# Designing a nanobody against acylphosphatase

The target is acylphosphatase: MTEARHVIVEGRVQGVGFRAWTRDTAQELTLKGWVRNREDGNVEAHIEGPEGQIDRMMRRLHDGPMAARVDRVQADPAEQIGAVDFEIRS

The starting nanobody, numbered sequentially like the target: EVQLVESGGGTVQPGGSLRLSCEVSGTIYIAIAMGWDRQAPGKQRELVATILKDGITEYADSVKGRFAISRDKDKNTVYLEMNNLKPEDTAVYYCDVITADGSGNTYLRSWGQGTQVTVSS

Computed backbone of the complex, before any changes:
């Protein structure tokens, strides 16, 4: 069963390769959706896939790439959009 | 607020074994993950093992087949069995837990103070 989450990542998470890391990690976990930088300094993502793989992704988001510092992650249920890949958005 | 206390560290020879324990106390909401990271001198902290709320485990490639993470839900304790230890496993090992805050949708990580593991001849 496919689930979806809308995610906000807070911390030192822009300018550190976070979006590329997120796409690569999501692809490894066979998750679909998108990731983007927000004007407030946060990273925003939409993540679709099996609940177990979403849980793995949520855990990994607390690590991020080497240069990141993740302070908190907010995750809310979301409507599926039928994503077929995982992309970086502007 | 959550408190984490690690124990079980020490010095062993290569090929030896240790069992780390982490007792989690304080105000505890549903934890989405509990686990262990480590930091060797002069290196960045790295993930060692994690156990998710449904019991799914993940391990760093360098420890797969040698380390095992487990959880005792009744005592709110997480364990790391470390077997066939190698000099490169020498590090401070930190327990962590990721729990929801009072909103239920915002997740925070809490860390312990660490326990030293030394593998040397």
């Amino acid at each position: 069963m496919t689930e979806a989450r809308h995610v906000i990542v807070e911390g030192r998470v822009q300018g550190v390769g976070f979006r590329a890391w997120t796409r690569d990690t999501a692809q490894e976990l066979t998750l679909k959706g998108w990731v983007r930088n927000r004007e407030d300094g946060n990273v925003e993502a939409h993540i679709e896939g099996p609940e177990g793989q979403i849980d793995r992704m949520m855990r990994r988001l607390h690590d991020g790439p080497m240069a990141a510092r993740v302070d908190r992650v907010q995750a809310d249920p979301a409507e599926q959009i039928g994503a077929v890949d995982f992309e970086i958005r502007s | 607020e959550v408190q984490l206390v690690e124990s079980g560290g020490g010095t062993v020879q290569p090929g030896g074994s240790l069992r780390l324990s982490c007792e989690v106390s304080g105000t505890i909401y549903i934890a989405i993950a509990m686990g262990w990271d480590r930091q060797a001198p002069g290196k960045q902290r790295e993930l060692v093992a994690t156990i998710l709320k449904d019991g799914i485990t993940e391990y760093a490639d360098s420890v797969k087949g040698r380390f095992a993470i487990s959880r005792d839900k009744d005592k709110n304790t997480v364990y790391l069995e470390m077997n066939n230890l190698k000099p490169e496993d020498t590090a401070v090992y930190y327990c962590d837990v990721i729990t929801a805050d009072g909103s239920g949708n915002t997740y925070l990580r809490s860390w312990g103070q660490g326990t030293q593991v030394t593998v040397s001849s």

None of these binders has been made or tested, so every structure and binding effect is a prediction.

## CDR1 and CDR3 near target Arg59 and His62

Q: Does mutating binder Ala33 and Arg109 both to Trp strengthen, weaken or preserve binding?

A: It greatly weakens it, by this estimate. Ala33 rests against target Arg59, while Arg109 lies on target His62, hydrogen-bonds to its backbone and forms a salt bridge with Asp63. The mutant has no reliable bound structure, and either bulky ring could be responsible.

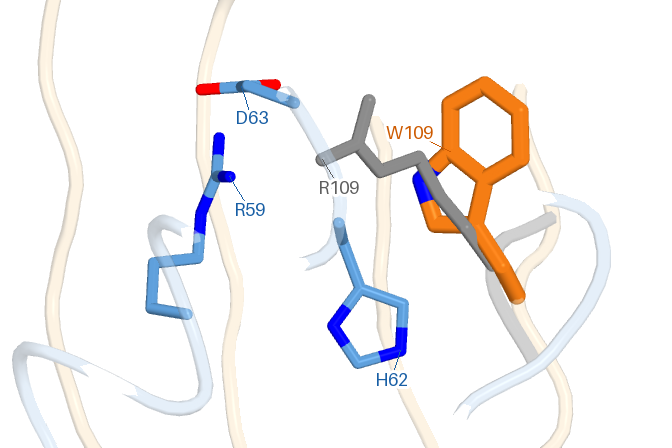
Arg109 to Trp, overlaid on the earlier pose, with the old side chain gray, the new one orange and target Arg59, His62 and Asp63 blue. Each close-up shows one of several predicted models, with close polar atoms joined by dashes; the text follows the consensus of the predictions, so the two can differ.

Q: Does binder Arg109 to Val alone make the association less stable?

A: Yes, far less stable in the prediction, again with no dependable pose. Short, uncharged valine probably cannot replace arginine's bonds to target His62 and Asp63. The starting design remains the running best.

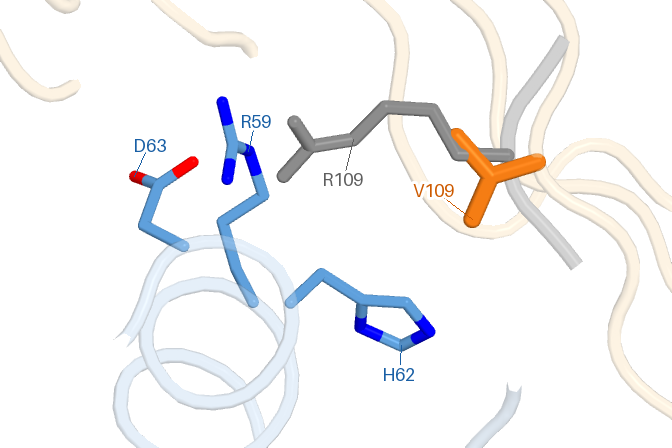
Arg109 to Val, overlaid on the earlier pose beside target Arg59, His62 and Asp63.

## CDR2 and Ile98 along the target helix

Q: Does binder Leu52 to Ile make this a weaker binder?

A: No, a stronger one is predicted, and it becomes the running best. Both side chains sit against target Asp55, Arg56 and Arg59, but binder Ile56 now also meets target Gly52 and Arg56. Branching nearer the backbone may seat the loop better.

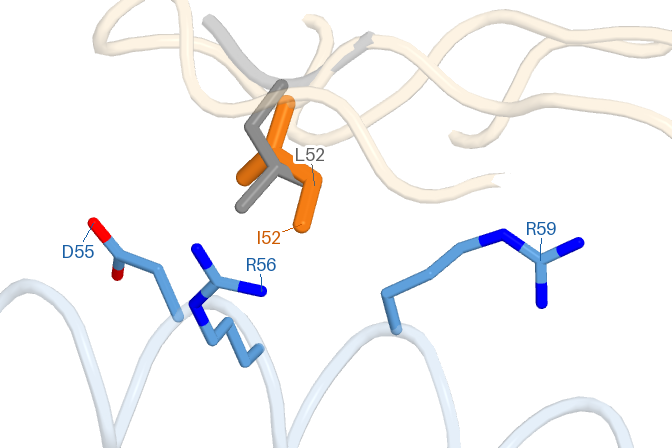
Leu52 to Ile, with target Asp55, Arg56 and Arg59.

Q: What is the best estimate for binder Glu58 to Asp?

A: Binding weakens, by this estimate. Glutamate lies along target Arg56 and forms salt bridges with it and Arg60. Aspartate keeps only the Arg56 bridge, suggesting that length matters as well as charge.

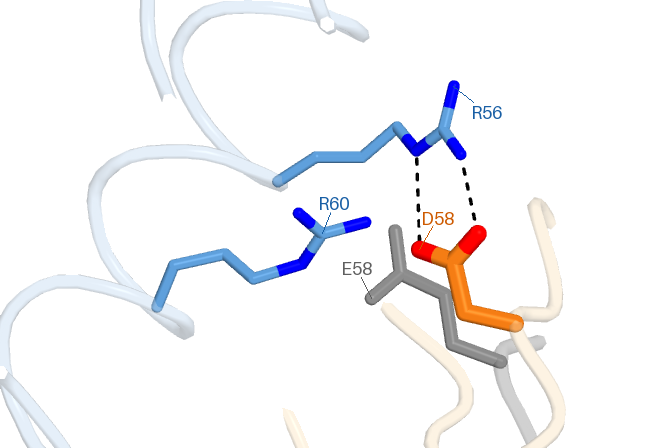
Glu58 to Asp, with target Arg56 and Arg60.

Q: Does binder Glu58 to Leu destabilize the association?

A: Yes, the modelled association is less stable. Leucine has no charge to offer target Arg56 and Arg60, and makes no lasting contact with the target. Glu58 stays.

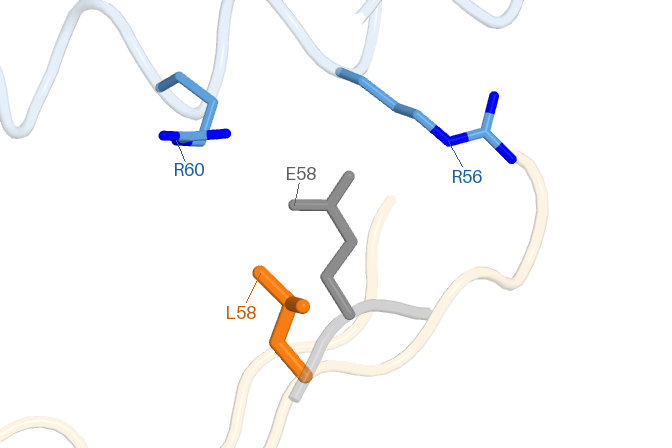
Glu58 to Leu, with target Arg56 and Arg60.

Q: Do binder Ile56 to Tyr and Ile98 to Gln together weaken the binder?

A: Yes, it is predicted to be much weaker. Tyr56 still touches target Arg56 but loses Gly52. Gln98 gains hydrogen bonds to target His62 and the Met58 backbone, but gives up isoleucine's contact with Arg59. Binder Glu58 also loses its bridge to target Arg56. Either mutation could be the costly one.

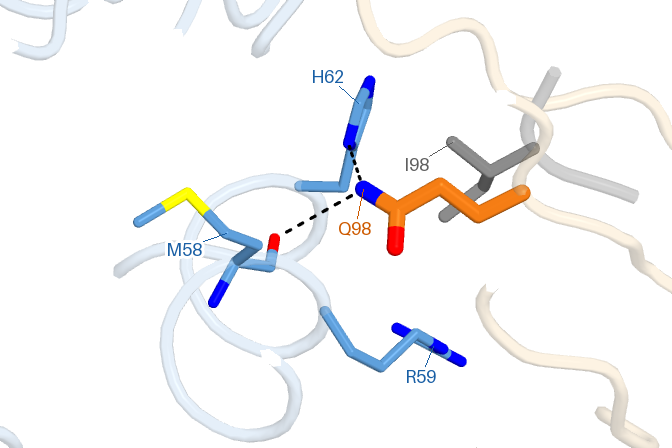
Ile98 to Gln, with target Met58, Arg59 and His62.

Q: Would binder Thr50 to Ser strengthen, weaken or preserve binding?

A: Weaken it, according to the prediction. Threonine hydrogen-bonds to target Arg59, which serine only grazes. Threonine's methyl group may help hold the hydroxyl in position.

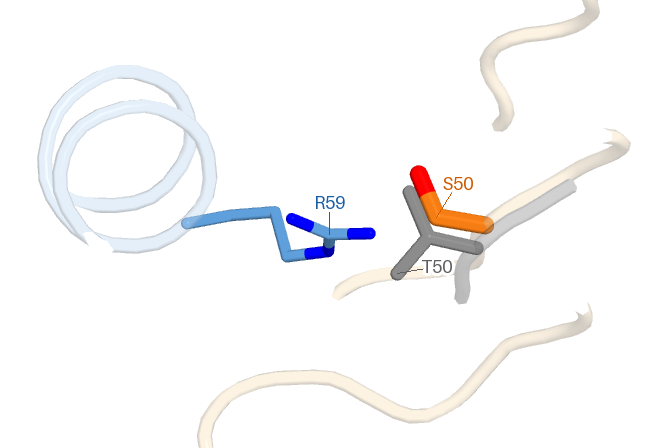
Thr50 to Ser, with target Arg59.

Q: Is the complex less stable with binder Ile98 changed to Leu?

A: Yes, the computed stability falls sharply. Leucine keeps target Arg59 and His62 and adds Met58, so its own contacts do not explain the loss. Binder Thr50 loses its hydrogen bond to target Arg59, and Ile52 its contact there, while Asp37 gains a salt bridge to it. The new shape may disturb how that arginine is held.

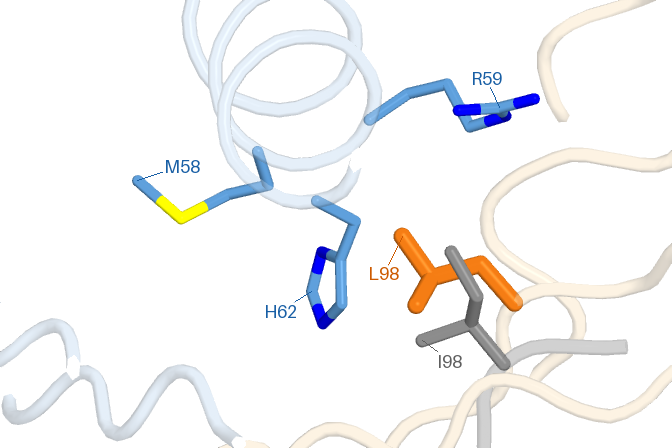
Ile98 to Leu, with target Met58, Arg59 and His62.

## The target's strand and the neighboring helix

Q: Does binder Tyr107 to Arg give a weaker binder?

A: No, the prediction is a stronger one, and this is the new running best. The backbone hydrogen bond to target Val73 persists, and arginine adds packing against that valine. Binder Thr50, Thr57 and Asn105 gain contacts with target Arg59, Arg56 and Ala75, respectively, so the benefit may come from overall seating rather than charge.

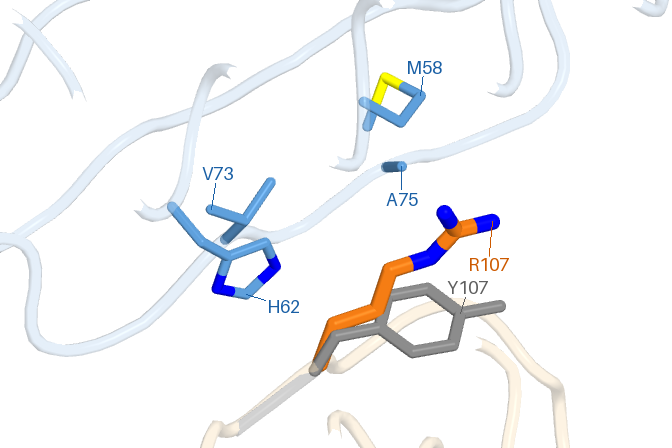
Tyr107 to Arg, with target Met58, His62, Val73 and Ala75.

Q: How is binder Ile56 to Phe expected to affect binding?

A: Binding is expected to weaken. Like tyrosine earlier, phenylalanine keeps target Arg56 but loses Gly52, and binder Thr57 loses its backbone hydrogen bond to that arginine. A flat ring seems to fit this spot less well than isoleucine.

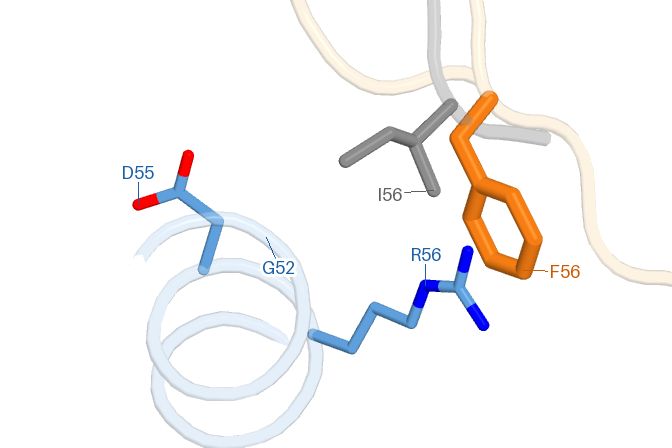
Ile56 to Phe, with target Gly52, Asp55 and Arg56.

Q: Do binder Ile32 to Phe and Leu108 to Thr make the association less stable?

A: No, it is predicted to be more stable, and both mutations enter the running best. Ile32 has no consistent contact, whereas Phe32 reaches target Asp55, Met58 and Arg59. Thr108 lies against target Arg72, as leucine does. The ring's added packing is a plausible cause, but neither mutation is tried alone.

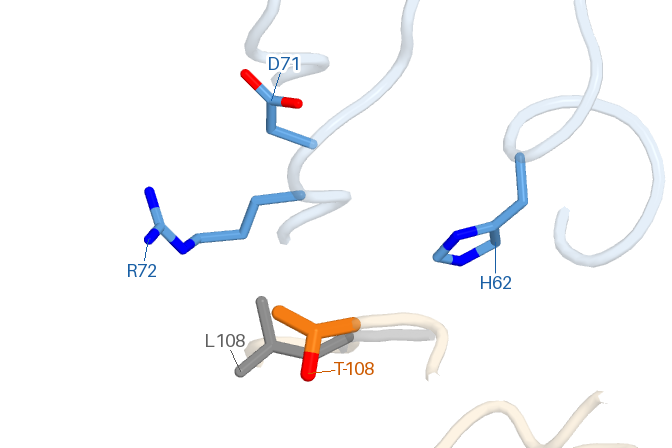
Leu108 to Thr, with target His62, Asp71 and Arg72.

## Charged contacts on the helix

Q: Is the binder weaker with its Lys53 changed to Asn and Ile98 to Tyr?

A: Yes, far weaker by prediction, with no trustworthy pose. Asparagine lacks the charge for lysine's salt bridges to target Glu51 and Asp55, and tyrosine may crowd Arg59 and His62. The two effects cannot be separated.

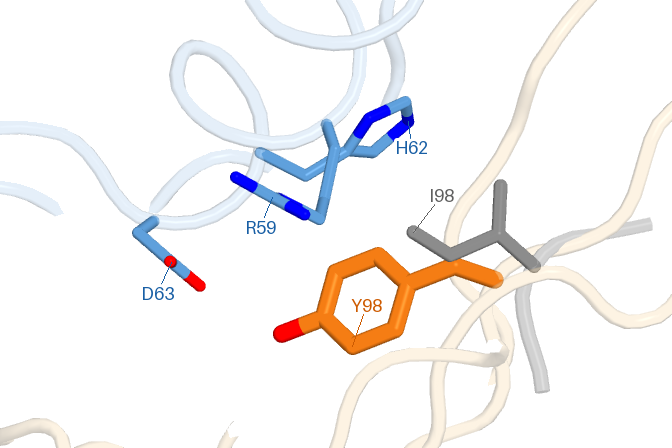
Ile98 to Tyr, with target Arg59, His62 and Asp63.

Q: Does binder Glu58 to Tyr strengthen, weaken or preserve binding?

A: It weakens it greatly, by this estimate, and the binder finds no convincing placement. With aspartate and leucine also faring worse, target Arg56 and Arg60 appear to need both glutamate's charge and its reach.

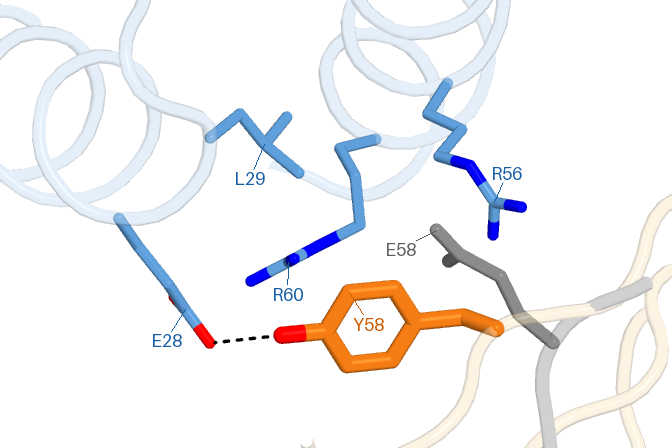
Glu58 to Tyr, with target Glu28, Leu29, Arg56 and Arg60.

## CDR1 and CDR3 across helix and strand

Q: Do binder Phe32 back to Ile and Asn105 to Pro destabilize the complex?

A: Yes, the modelled complex is much less stable. Position 32 loses its packing on target Asp55, Met58 and Arg59. Proline keeps the backbone bond to target Ala75 but loses asparagine's hydrogen bond to Asp76. Both losses may contribute.

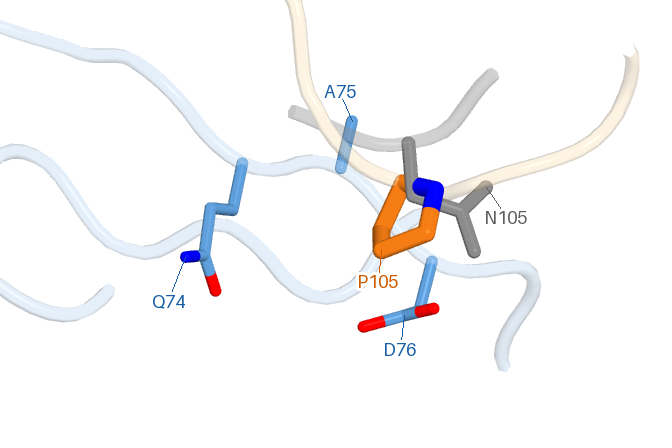
Asn105 to Pro, with target Gln74, Ala75 and Asp76.

Q: Do binder Asp96 to Glu and Asn105 to Ser make a weaker binder?

A: No, predicted binding is about the same, and neither mutation is kept here. Glu96 preserves the salt bridge to target Arg59, and Ser105 still hydrogen-bonds to Ala75 and Asp76. Each seems to do its predecessor's job.

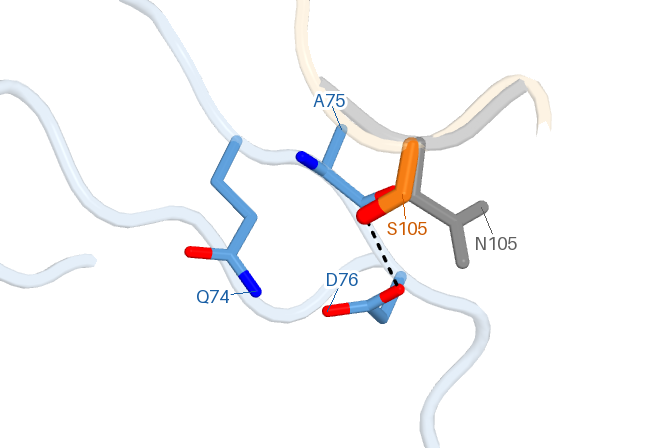
Asn105 to Ser, with target Gln74, Ala75 and Asp76.

Q: What is the estimate for binder Arg109 to Thr?

A: Much weaker binding is estimated, without a credible pose. Threonine is polar but, like valine, short and uncharged, so it probably cannot bridge target His62 and Asp63. Arginine appears worth keeping despite the like charge of nearby target Arg59.

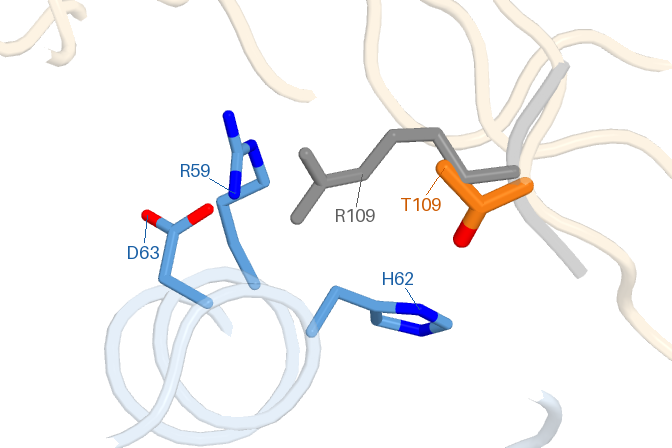
Arg109 to Thr, overlaid on the earlier pose beside target Arg59, His62 and Asp63.

Q: Do binder Gly102 to Arg, Asn105 to Ser and Arg107 back to Tyr make the association less stable?

A: No, predicted stability rises, and all three are kept. Position 102 has no persistent target contact before or after. Ser105 maintains the bonds to target Ala75 and Asp76. Tyr107 keeps its backbone bond to target Val73 and now packs against both Val73 and Met58. No single mutation can be credited, but arginine at 107 is evidently dispensable in this setting.

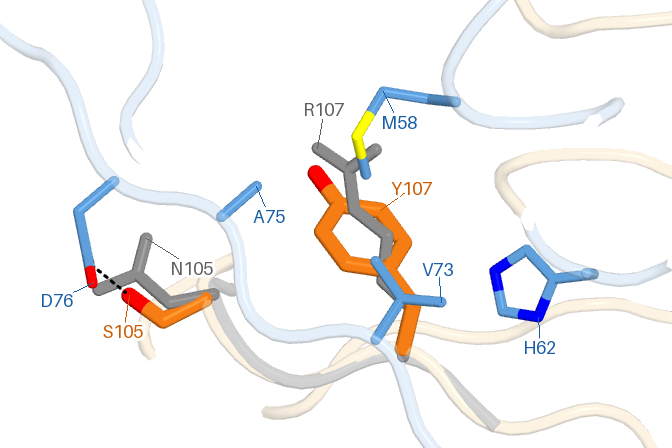
Arg107 to Tyr and Asn105 to Ser, with target Met58, His62, Val73, Ala75 and Asp76.

## The whole interface

That last mutant is the best overall, with a confidently modelled interface and far stronger predicted binding than the start. It carries Ile32 to Phe, Leu52 to Ile, Gly102 to Arg, Asn105 to Ser and Leu108 to Thr.

Its sequence is: EVQLVESGGGTVQPGGSLRLSCEVSGTIYIAFAMGWDRQAPGKQRELVATIIKDGITEYADSVKGRFAISRDKDKNTVYLEMNNLKPEDTAVYYCDVITADRSGSTYTRSWGQGTQVTVSS

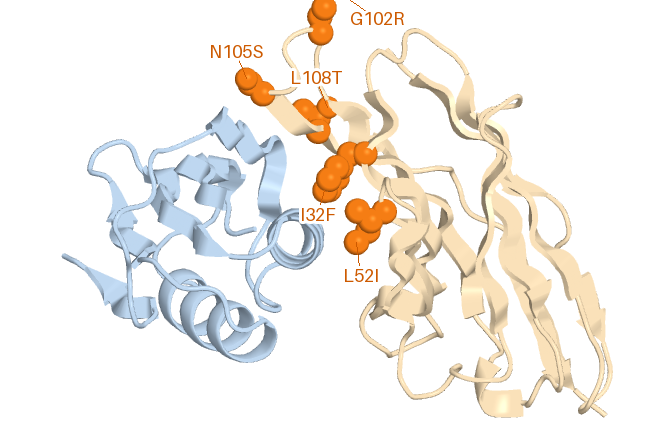
The final complex, with the target pale blue, the binder pale orange and side chains that differ from the start as orange spheres.

The predictions favor a binder that surrounds target Arg59, with a hydrogen bond from Thr50, an acid at 96, and packing from Ile52, Ile98 and probably Phe32. Binder Ile56 covers target Gly52. Long, complementary charges flank this core: binder Glu58 for target Arg56 and Arg60, Arg109 for Asp63, and, less certainly, Lys53 for Glu51 and Asp55.

Along the target's strand, they favor backbone hydrogen bonds from binder positions 105 and 107 to Ala75 and Val73, with Asn or Ser at 105 reaching Asp76 and either Tyr or Arg at 107. They disfavor shortening or neutralizing binder Glu58 and Arg109, putting rings at 56, trimming Thr50, or replacing Ile98, even with leucine.